# Fitting a helical minibinder to a Megamonas PTS EIIA domain

This site posed a problem of mixed chemistry. Exposed leucines and phenylalanines lay beside a glycine-containing loop, several polar side chains and a few glutamates, so a binder had to cover greasy surface without stranding polar groups away from water.

The target was a PTS EIIA type-4 domain-containing protein from Megamonas: MNKFFIKMQNIYGGCKMKFLLITHGNLAEGLLHSAKMLIGELKEVDFISFKETMGNEDLELLITNYINDNQSKELLIFTDILGGTPFNLSTLAAFEKNNIAILYGINLPTFIECYMNKDILTLDKMKKHILENASQTIGISDL

The starting binder was an 80-residue helical miniprotein: SAELLARLRRLVDRSIALHRAQGPRATGAQRRELLDSLDVLERFYERVRAAAGLVDDAEGREFRADLREHRQDVRDVLAQ

Here is the predicted structure of the unmutated complex.
Amino acid sequence: MNKFFIKMQNIYGGCKMKFLLITHGNLAEGLLHSAKMLIGELKEVDFISFKETMGNEDLELLITNYINDNQSKELLIFTDILGGTPFNLSTLAAFEKNNIAILYGINLPTFIECYMNKDILTLDKMKKHILENASQTIGISDL
Amino acid sequence: SAELLARLRRLVDRSIALHRAQGPRATGAQRRELLDSLDVLERFYERVRAAAGLVDDAEGREFRADLREHRQDVRDVLAQ
Repeated sequence: MNKFFIKMQNIYGGCKMKFLLITHGNLAEGLLHSAKMLIGELKEVDFISFKETMGNEDLELLITNYINDNQSKELLIFTDILGGTPFNLSTLAAFEKNNIAILYGINLPTFIECYMNKDILTLDKMKKHILENASQTIGISDL
Repeated sequence: SAELLARLRRLVDRSIALHRAQGPRATGAQRRELLDSLDVLERFYERVRAAAGLVDDAEGREFRADLREHRQDVRDVLAQ
């Protein structure tokens, strides 16, 4: 009963959220490896490595295709650097699309927190949650 | 719309400010990525302005002039 009822609600209330990590070099892949050590297998999570051999057009096409392939889902895109190529191209590709949010400054605790809430929060609530907790993910030891 | 253009302008300004804060320590790769990013942002800014019917106004000319100046500064350093 509960599984069937939840399934029926999700058909009309929203699709599962997908995560896409886009970073310079191997940062996304390494972050996901570390996350798997802590919380096990990850579902509905993909990554794109922006490599030195790629042009803007190559990355733009990969992002655009990914968005087009996932139009029926909420999408959270994680990027490394504000104003970097992954961030700028993702932001522009998501222009006027209300099912997509772009995060910059990804770190491991933020990713894990988002993943643990991925099936609980809507995209709008996830954005608020990220902003409320961002300042707690980087600190200096007071010991 | 005017709000979207203001957000885009702030993003461009912040990108330039981050690069300037690195100053002489910025690498050639970081400078080349900045140039590519500015090209992408300008293309999108112009598309949004065209959709809003904004052509050859003072704000658009200031934006283009600011971008041209910063691009030239970056190119001059890369040519050294």

Every structure here was a computed model, and every binding outcome was predicted from those models, not measured.

Initially, binder helix 1 laid Leu4, Leu11 and Leu18 against target Phe95, Phe87 and Leu82, respectively. Helix 2 ran from Glu33, hydrogen-bonded to target His24 and Thr85, to Phe44 and Val48 on target Phe95. Each variant was made from, and compared with, the best binder so far, called the template.

## Helix 1 and the ends of the helix 2 contact

For the Glu3→Arg variant, binding was expected to be on par with the template's. Neither side chain held a steady contact with the target, which probably explained why reversing the charge mattered so little. Glu3 stayed.

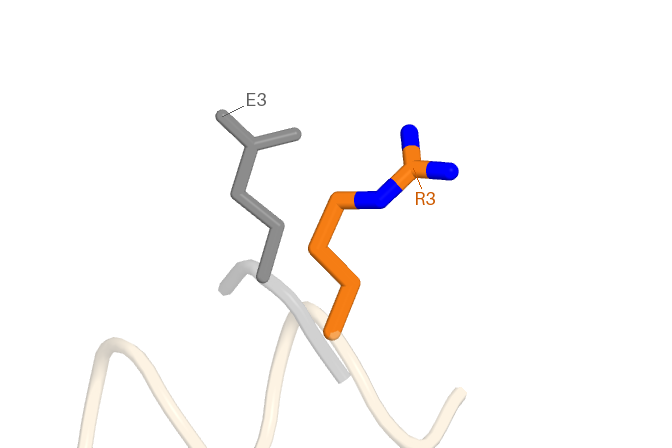
Glu3→Arg, with the old side chain gray and the new one orange; target residues, blue in other close-ups, were too distant to draw. Throughout, dashed lines are the polar contacts of just the one model drawn; the text counts only contacts that most of the models share.

Scoring Leu18→Tyr with Glu33→Ile suggested poorer binding, and both were dropped. Binder Leu18 had rested on target Leu82, while Glu33 had bonded to target His24 and Thr85. Isoleucine could not supply those side-chain hydrogen bonds, and tyrosine needed more room than leucine. Either might have hurt, but the variant could not be placed reliably on the target.

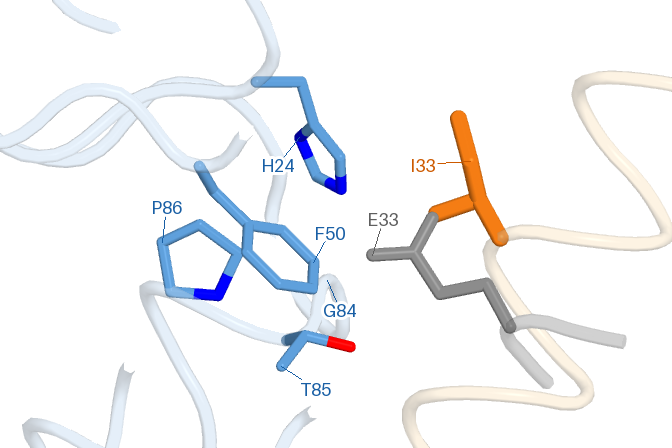
Glu33→Ile beside target His24, Phe50 and Thr85.

Against the template, Glu33→Thr with Phe44→Lys likely lost on predicted binding, so the pair was discarded. No dependable pose emerged. Threonine may have been too short to bridge target His24 and Thr85, or lysine's charge may have suited target Leu92 and Phe95 less well than the binder's aromatic ring had.

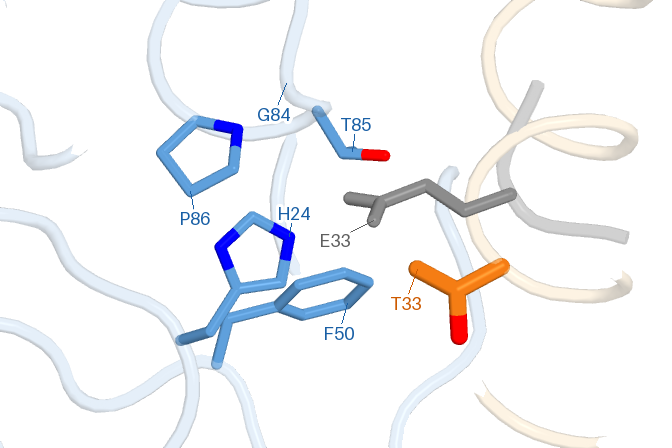
Glu33→Thr near target His24, Gly84 and Thr85.

When Gly28→Ala was introduced, the modelled complex was about as tight as before. Alanine generally favors a helix more than glycine does, but neither engaged the target from this spot on helix 2, and the template stood.

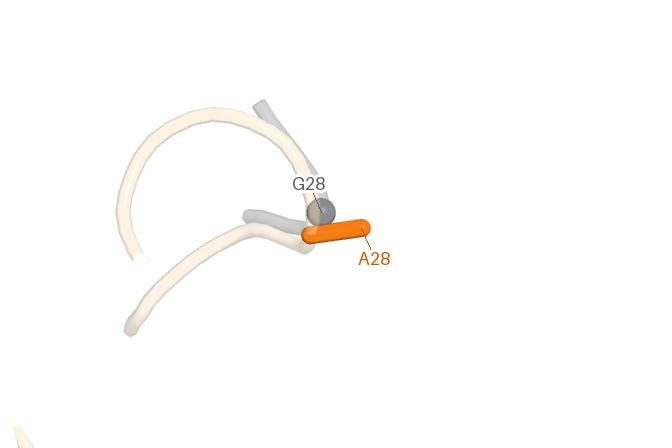
Gly28→Ala, with no target residue near enough to show.

## The middle of the two-helix face

The variant carrying Arg14→Lys and Val40→Asn was predicted to keep roughly the template's affinity, and was not adopted. On helix 1, lysine gave up arginine's packing against target Leu82. On helix 2, asparagine met target Leu89 as valine had, suggesting that this contact could tolerate a small polar residue.

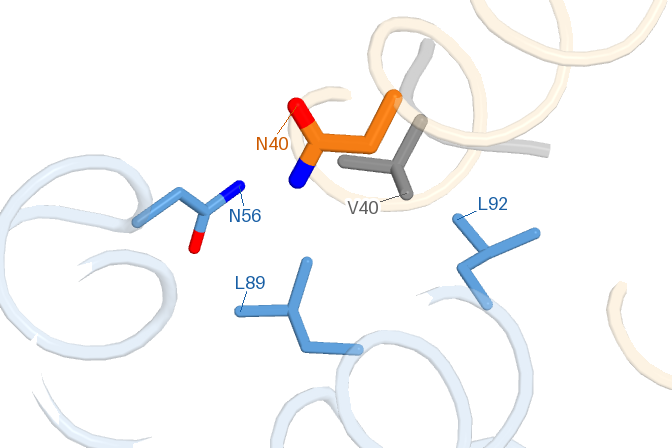
Val40→Asn with target Asn56, Leu89 and Leu92.

With the binder carrying Arg43→Tyr, its computed affinity fell, so arginine remained. This helix 2 residue had formed a salt bridge with target Glu60, which a neutral ring could not replace. That was a plausible cause, although the variant's pose was too uncertain to confirm it.

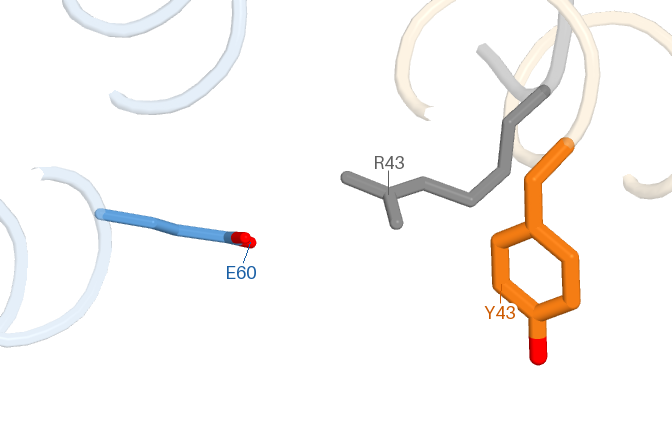
Arg43→Tyr and target Glu60.

For the Leu11→Phe and Leu41→Ile variant, expected binding was level with the template's. The larger ring on helix 1 kept target Phe87 and also reached its Asn88, Thr91 and Leu92. On helix 2, Ile41 left target Asn88 and only grazed Leu92, while binder Val40 picked up target Asn56. The broader contact brought no evident net benefit, and neither change was kept.

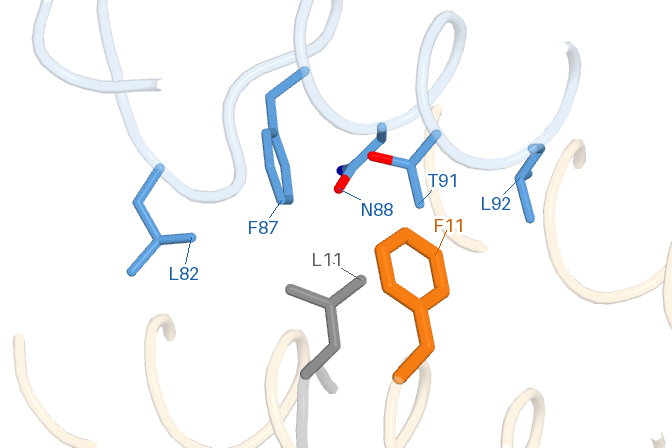
Leu11→Phe among target Phe87, Asn88, Thr91 and Leu92.

## Around the target's Thr85

Modelling Ser37→Asp with Arg71→Lys suggested better binding, and this became the template. Serine on helix 2 had only brushed the target's Gly83 to Thr85 stretch and Asn88, whereas aspartate packed against target Thr85 and hydrogen-bonded to it. Binder Ser15 gained a bond to the backbone of target Gly83 and binder Leu18 met target Ile81, though binder Glu33 lost its bond to the Thr85 backbone. Position 71 on helix 3 made no lasting contact either way, so aspartate seemed the likelier contributor, but it was not tested alone.

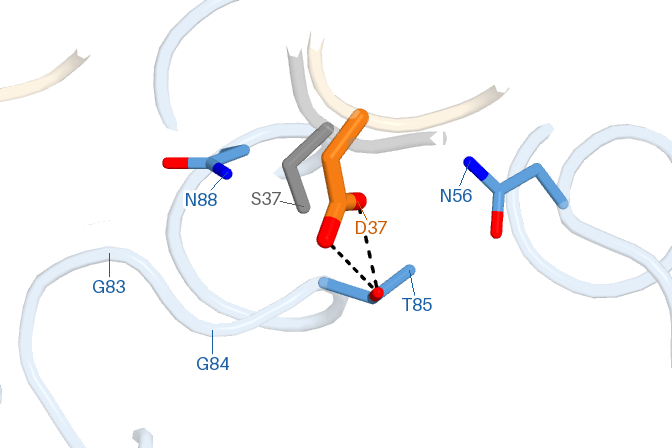
Ser37→Asp beside target Gly83, Gly84, Thr85 and Asn88.

Against this template, Val40→Ser was predicted to lose on binding and was set aside. Valine had packed against target Asn88 and Leu89. Serine kept those contacts and added hydrogen bonds to target Thr85 and Asn88. Elsewhere, binder Arg14 gained a bond to target Tyr104, but binder Ser15 and Glu33 lost theirs to target Gly83 and Thr85, respectively. In this setting, the new bonds apparently did not repay the rearrangement.

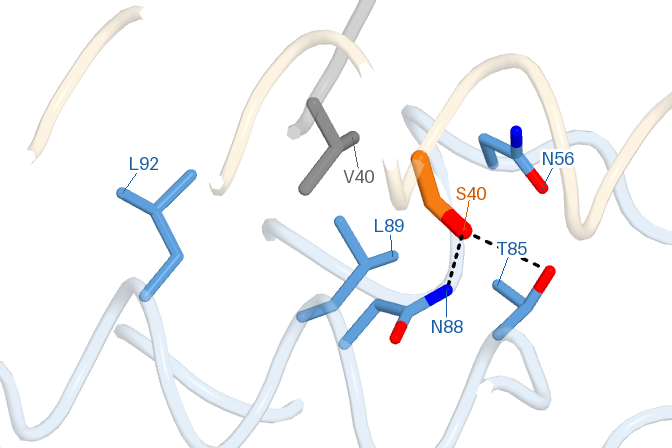
Val40→Ser with target Thr85, Asn88 and Leu89.

When Glu33→Asp and Phe44→Tyr were introduced, the predicted complex was far weaker, and both were rejected. The model offered no trustworthy placement. The shorter acid may have fallen short of target His24 and Thr85, while tyrosine may have pushed a hydroxyl into the patch of target Thr91, Leu92 and Phe95 that phenylalanine had covered. The two effects could not be separated.

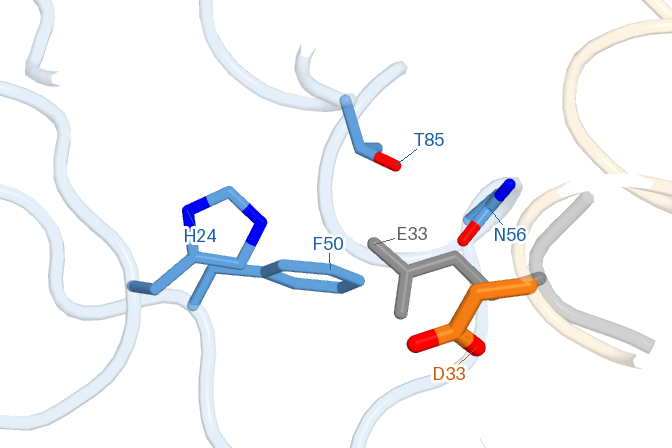
Glu33→Asp near target His24, Phe50, Asn56 and Thr85.

## The far end of helix 2 and its loop

The Val48→Arg variant was expected to retain about the same affinity, so valine stayed. Arginine still lay against target Phe95 and added a salt bridge to target Glu96. Other contacts shifted both ways: binder Asp37 gained a bond to target Asn88, while binder Val40 and Leu41 lost their packing on it. The gains and losses may simply have cancelled.

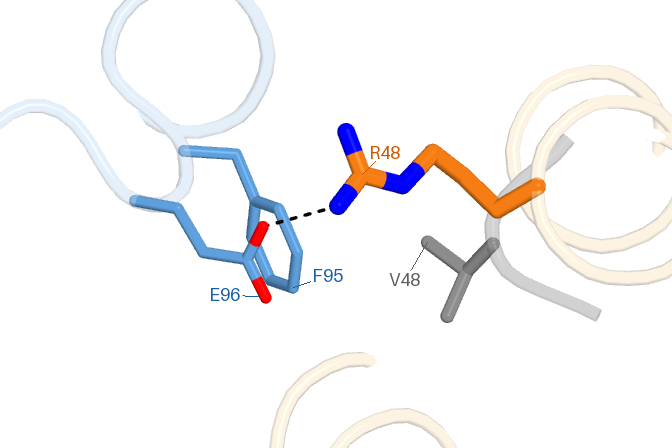
Val48→Arg by target Phe95 and Glu96, with the old binder overlaid on the new pose.

Once the binder carried Leu54→Ile, its predicted affinity rose, and the change entered the template. Neither residue in this loop position touched the target consistently, so the contacts did not explain the gain.

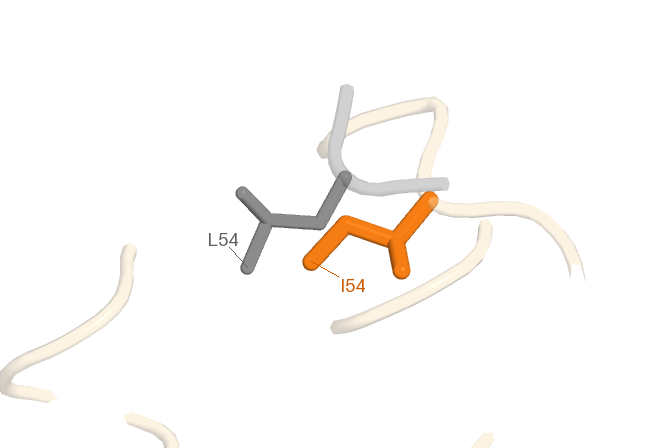
Leu54→Ile, with no target residue in drawing range.

## Charges along helix 2

For the Asp37→Arg variant, expected binding was far weaker than the template's, and aspartate was retained. Arginine lay against target Gly83 and Gly84 and gave up the hydrogen bond to Thr85. Binder Ser15 also lost its bonds to target Gly83 and Asn88, and binder Leu11 left target Phe87. A long cation seemed a poor fit where a compact hydrogen-bond acceptor had sat, despite new contacts elsewhere with target Phe95 and Asn56.

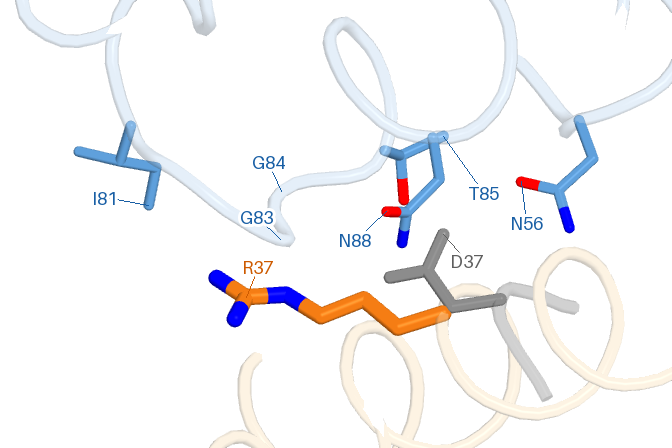
Asp37→Arg with target Gly83, Gly84, Thr85 and Asn88.

Scoring Leu41→Ile with Arg43→Asp pointed to poorer binding, leaving the template unchanged. Ile41 again traded packing on target Asn88 for a glancing touch on Leu92, and Asp43 lost the salt bridge to target Glu60. Since tyrosine at binder position 43 had also fared worse, removing arginine was the stronger suspect.

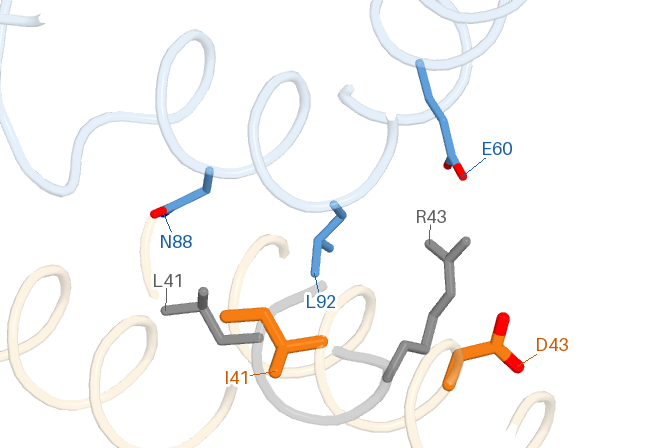
Leu41→Ile and Arg43→Asp near target Glu60, Asn88 and Leu92.

## Helix 1 and the neighboring face of helix 2

Against the template, Leu8→Ala likely won on predicted binding, and it was carried forward. Neither side chain had a steady target contact, but binder Arg43 now packed against target Leu92 and binder Arg47 bonded to that residue's backbone. Trimming helix 1 may have let helix 2 settle differently.

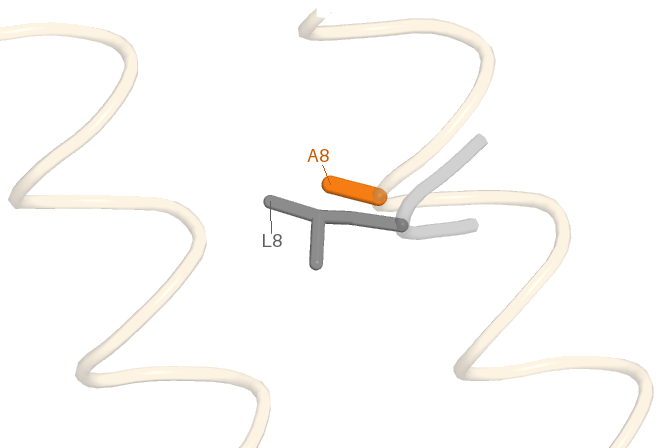
Leu8→Ala, with no target residue close enough to appear.

When Arg7→Leu and Ala21→Arg were introduced on helix 1, the modelled complex was tighter, and both joined the template. Neither original residue had engaged the target steadily, nor did Arg21. Leu7 just grazed target Thr91, and binder Leu4 gained packing on target Phe95. A more hydrophobic edge might have helped, but neither change was isolated.

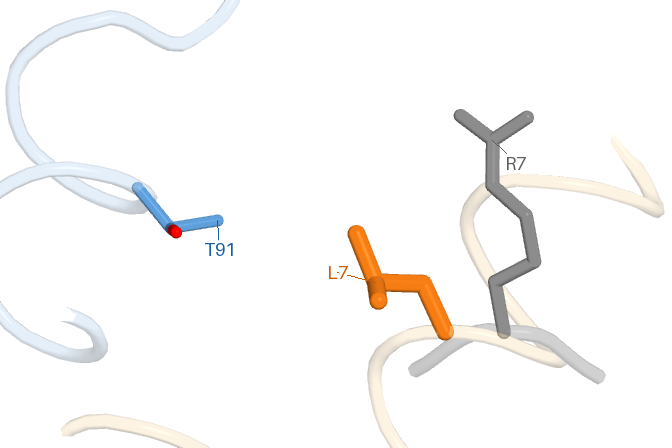
Arg7→Leu and target Thr91.

The variant combining Val40→Ser and Leu41→Ile was predicted to gain affinity, and became the template. Ser40 exchanged valine's packing on target Asn88, Leu89 and Leu92 for a hydrogen bond to target Asn56. Ile41 left target Asn88 and skimmed Leu92. Binder Leu7 reached target Phe95 and binder Leu11 shifted from target Leu82 to Thr91, although binder Glu3 came close to the like-charged target Glu96. Serine alone had lost earlier, with different bonding partners, so its effect probably depended on Ile41, the intervening changes, or both.

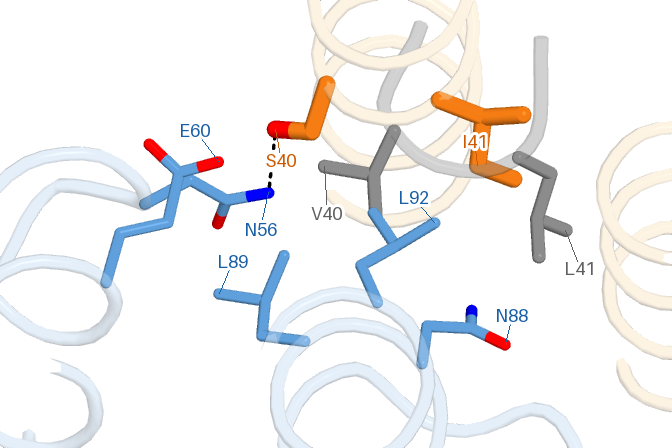
Val40→Ser and Leu41→Ile with target Asn56, Asn88, Leu89 and Leu92.

## The interface as a whole

That variant was the best overall, with a confidently modelled interface and far better predicted binding than the starting binder. It carried Arg7→Leu, Leu8→Ala, Ala21→Arg, Ser37→Asp, Val40→Ser, Leu41→Ile, Leu54→Ile and Arg71→Lys.

Its sequence was: SAELLALARRLVDRSIALHRRQGPRATGAQRRELLDDLDSIERFYERVRAAAGIVDDAEGREFRADLREHKQDVRDVLAQ

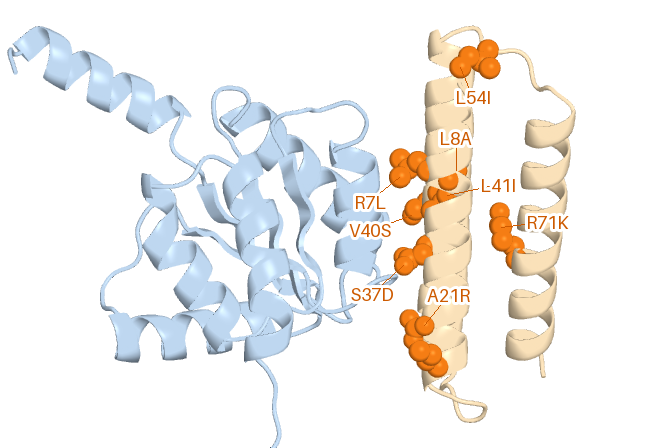
The whole final complex, with the target pale blue, the binder pale orange and side chains that differ from the start as orange spheres.

The predictions favored a binder that matched each part of the site in kind. In the polar region, that meant Glu33 bonding to target His24 and Thr85, and a short acid, Asp37, bonding to target Asn56, Thr85 and Asn88, with binder Ser15 and Ser40 alongside. On the hydrophobic surface, it meant Phe44 over target Leu92 and Phe95, with helix 1 leucines covering target Ile81, Phe87 and Phe95. Arginine was preferred at binder position 43, where it paired with target Glu60 in earlier models and Glu57 in the final one.

The predictions argued against arginine at binder position 37, tyrosine at 43, and the tested pairs that put an acid at 43 or replaced Glu33 or Phe44. Serine at 40 was favored only in its later setting, beside Ile41. Ala8 and Ile54 were favored without any steady target contact, whereas an extra ring or salt bridge did not guarantee a predicted gain.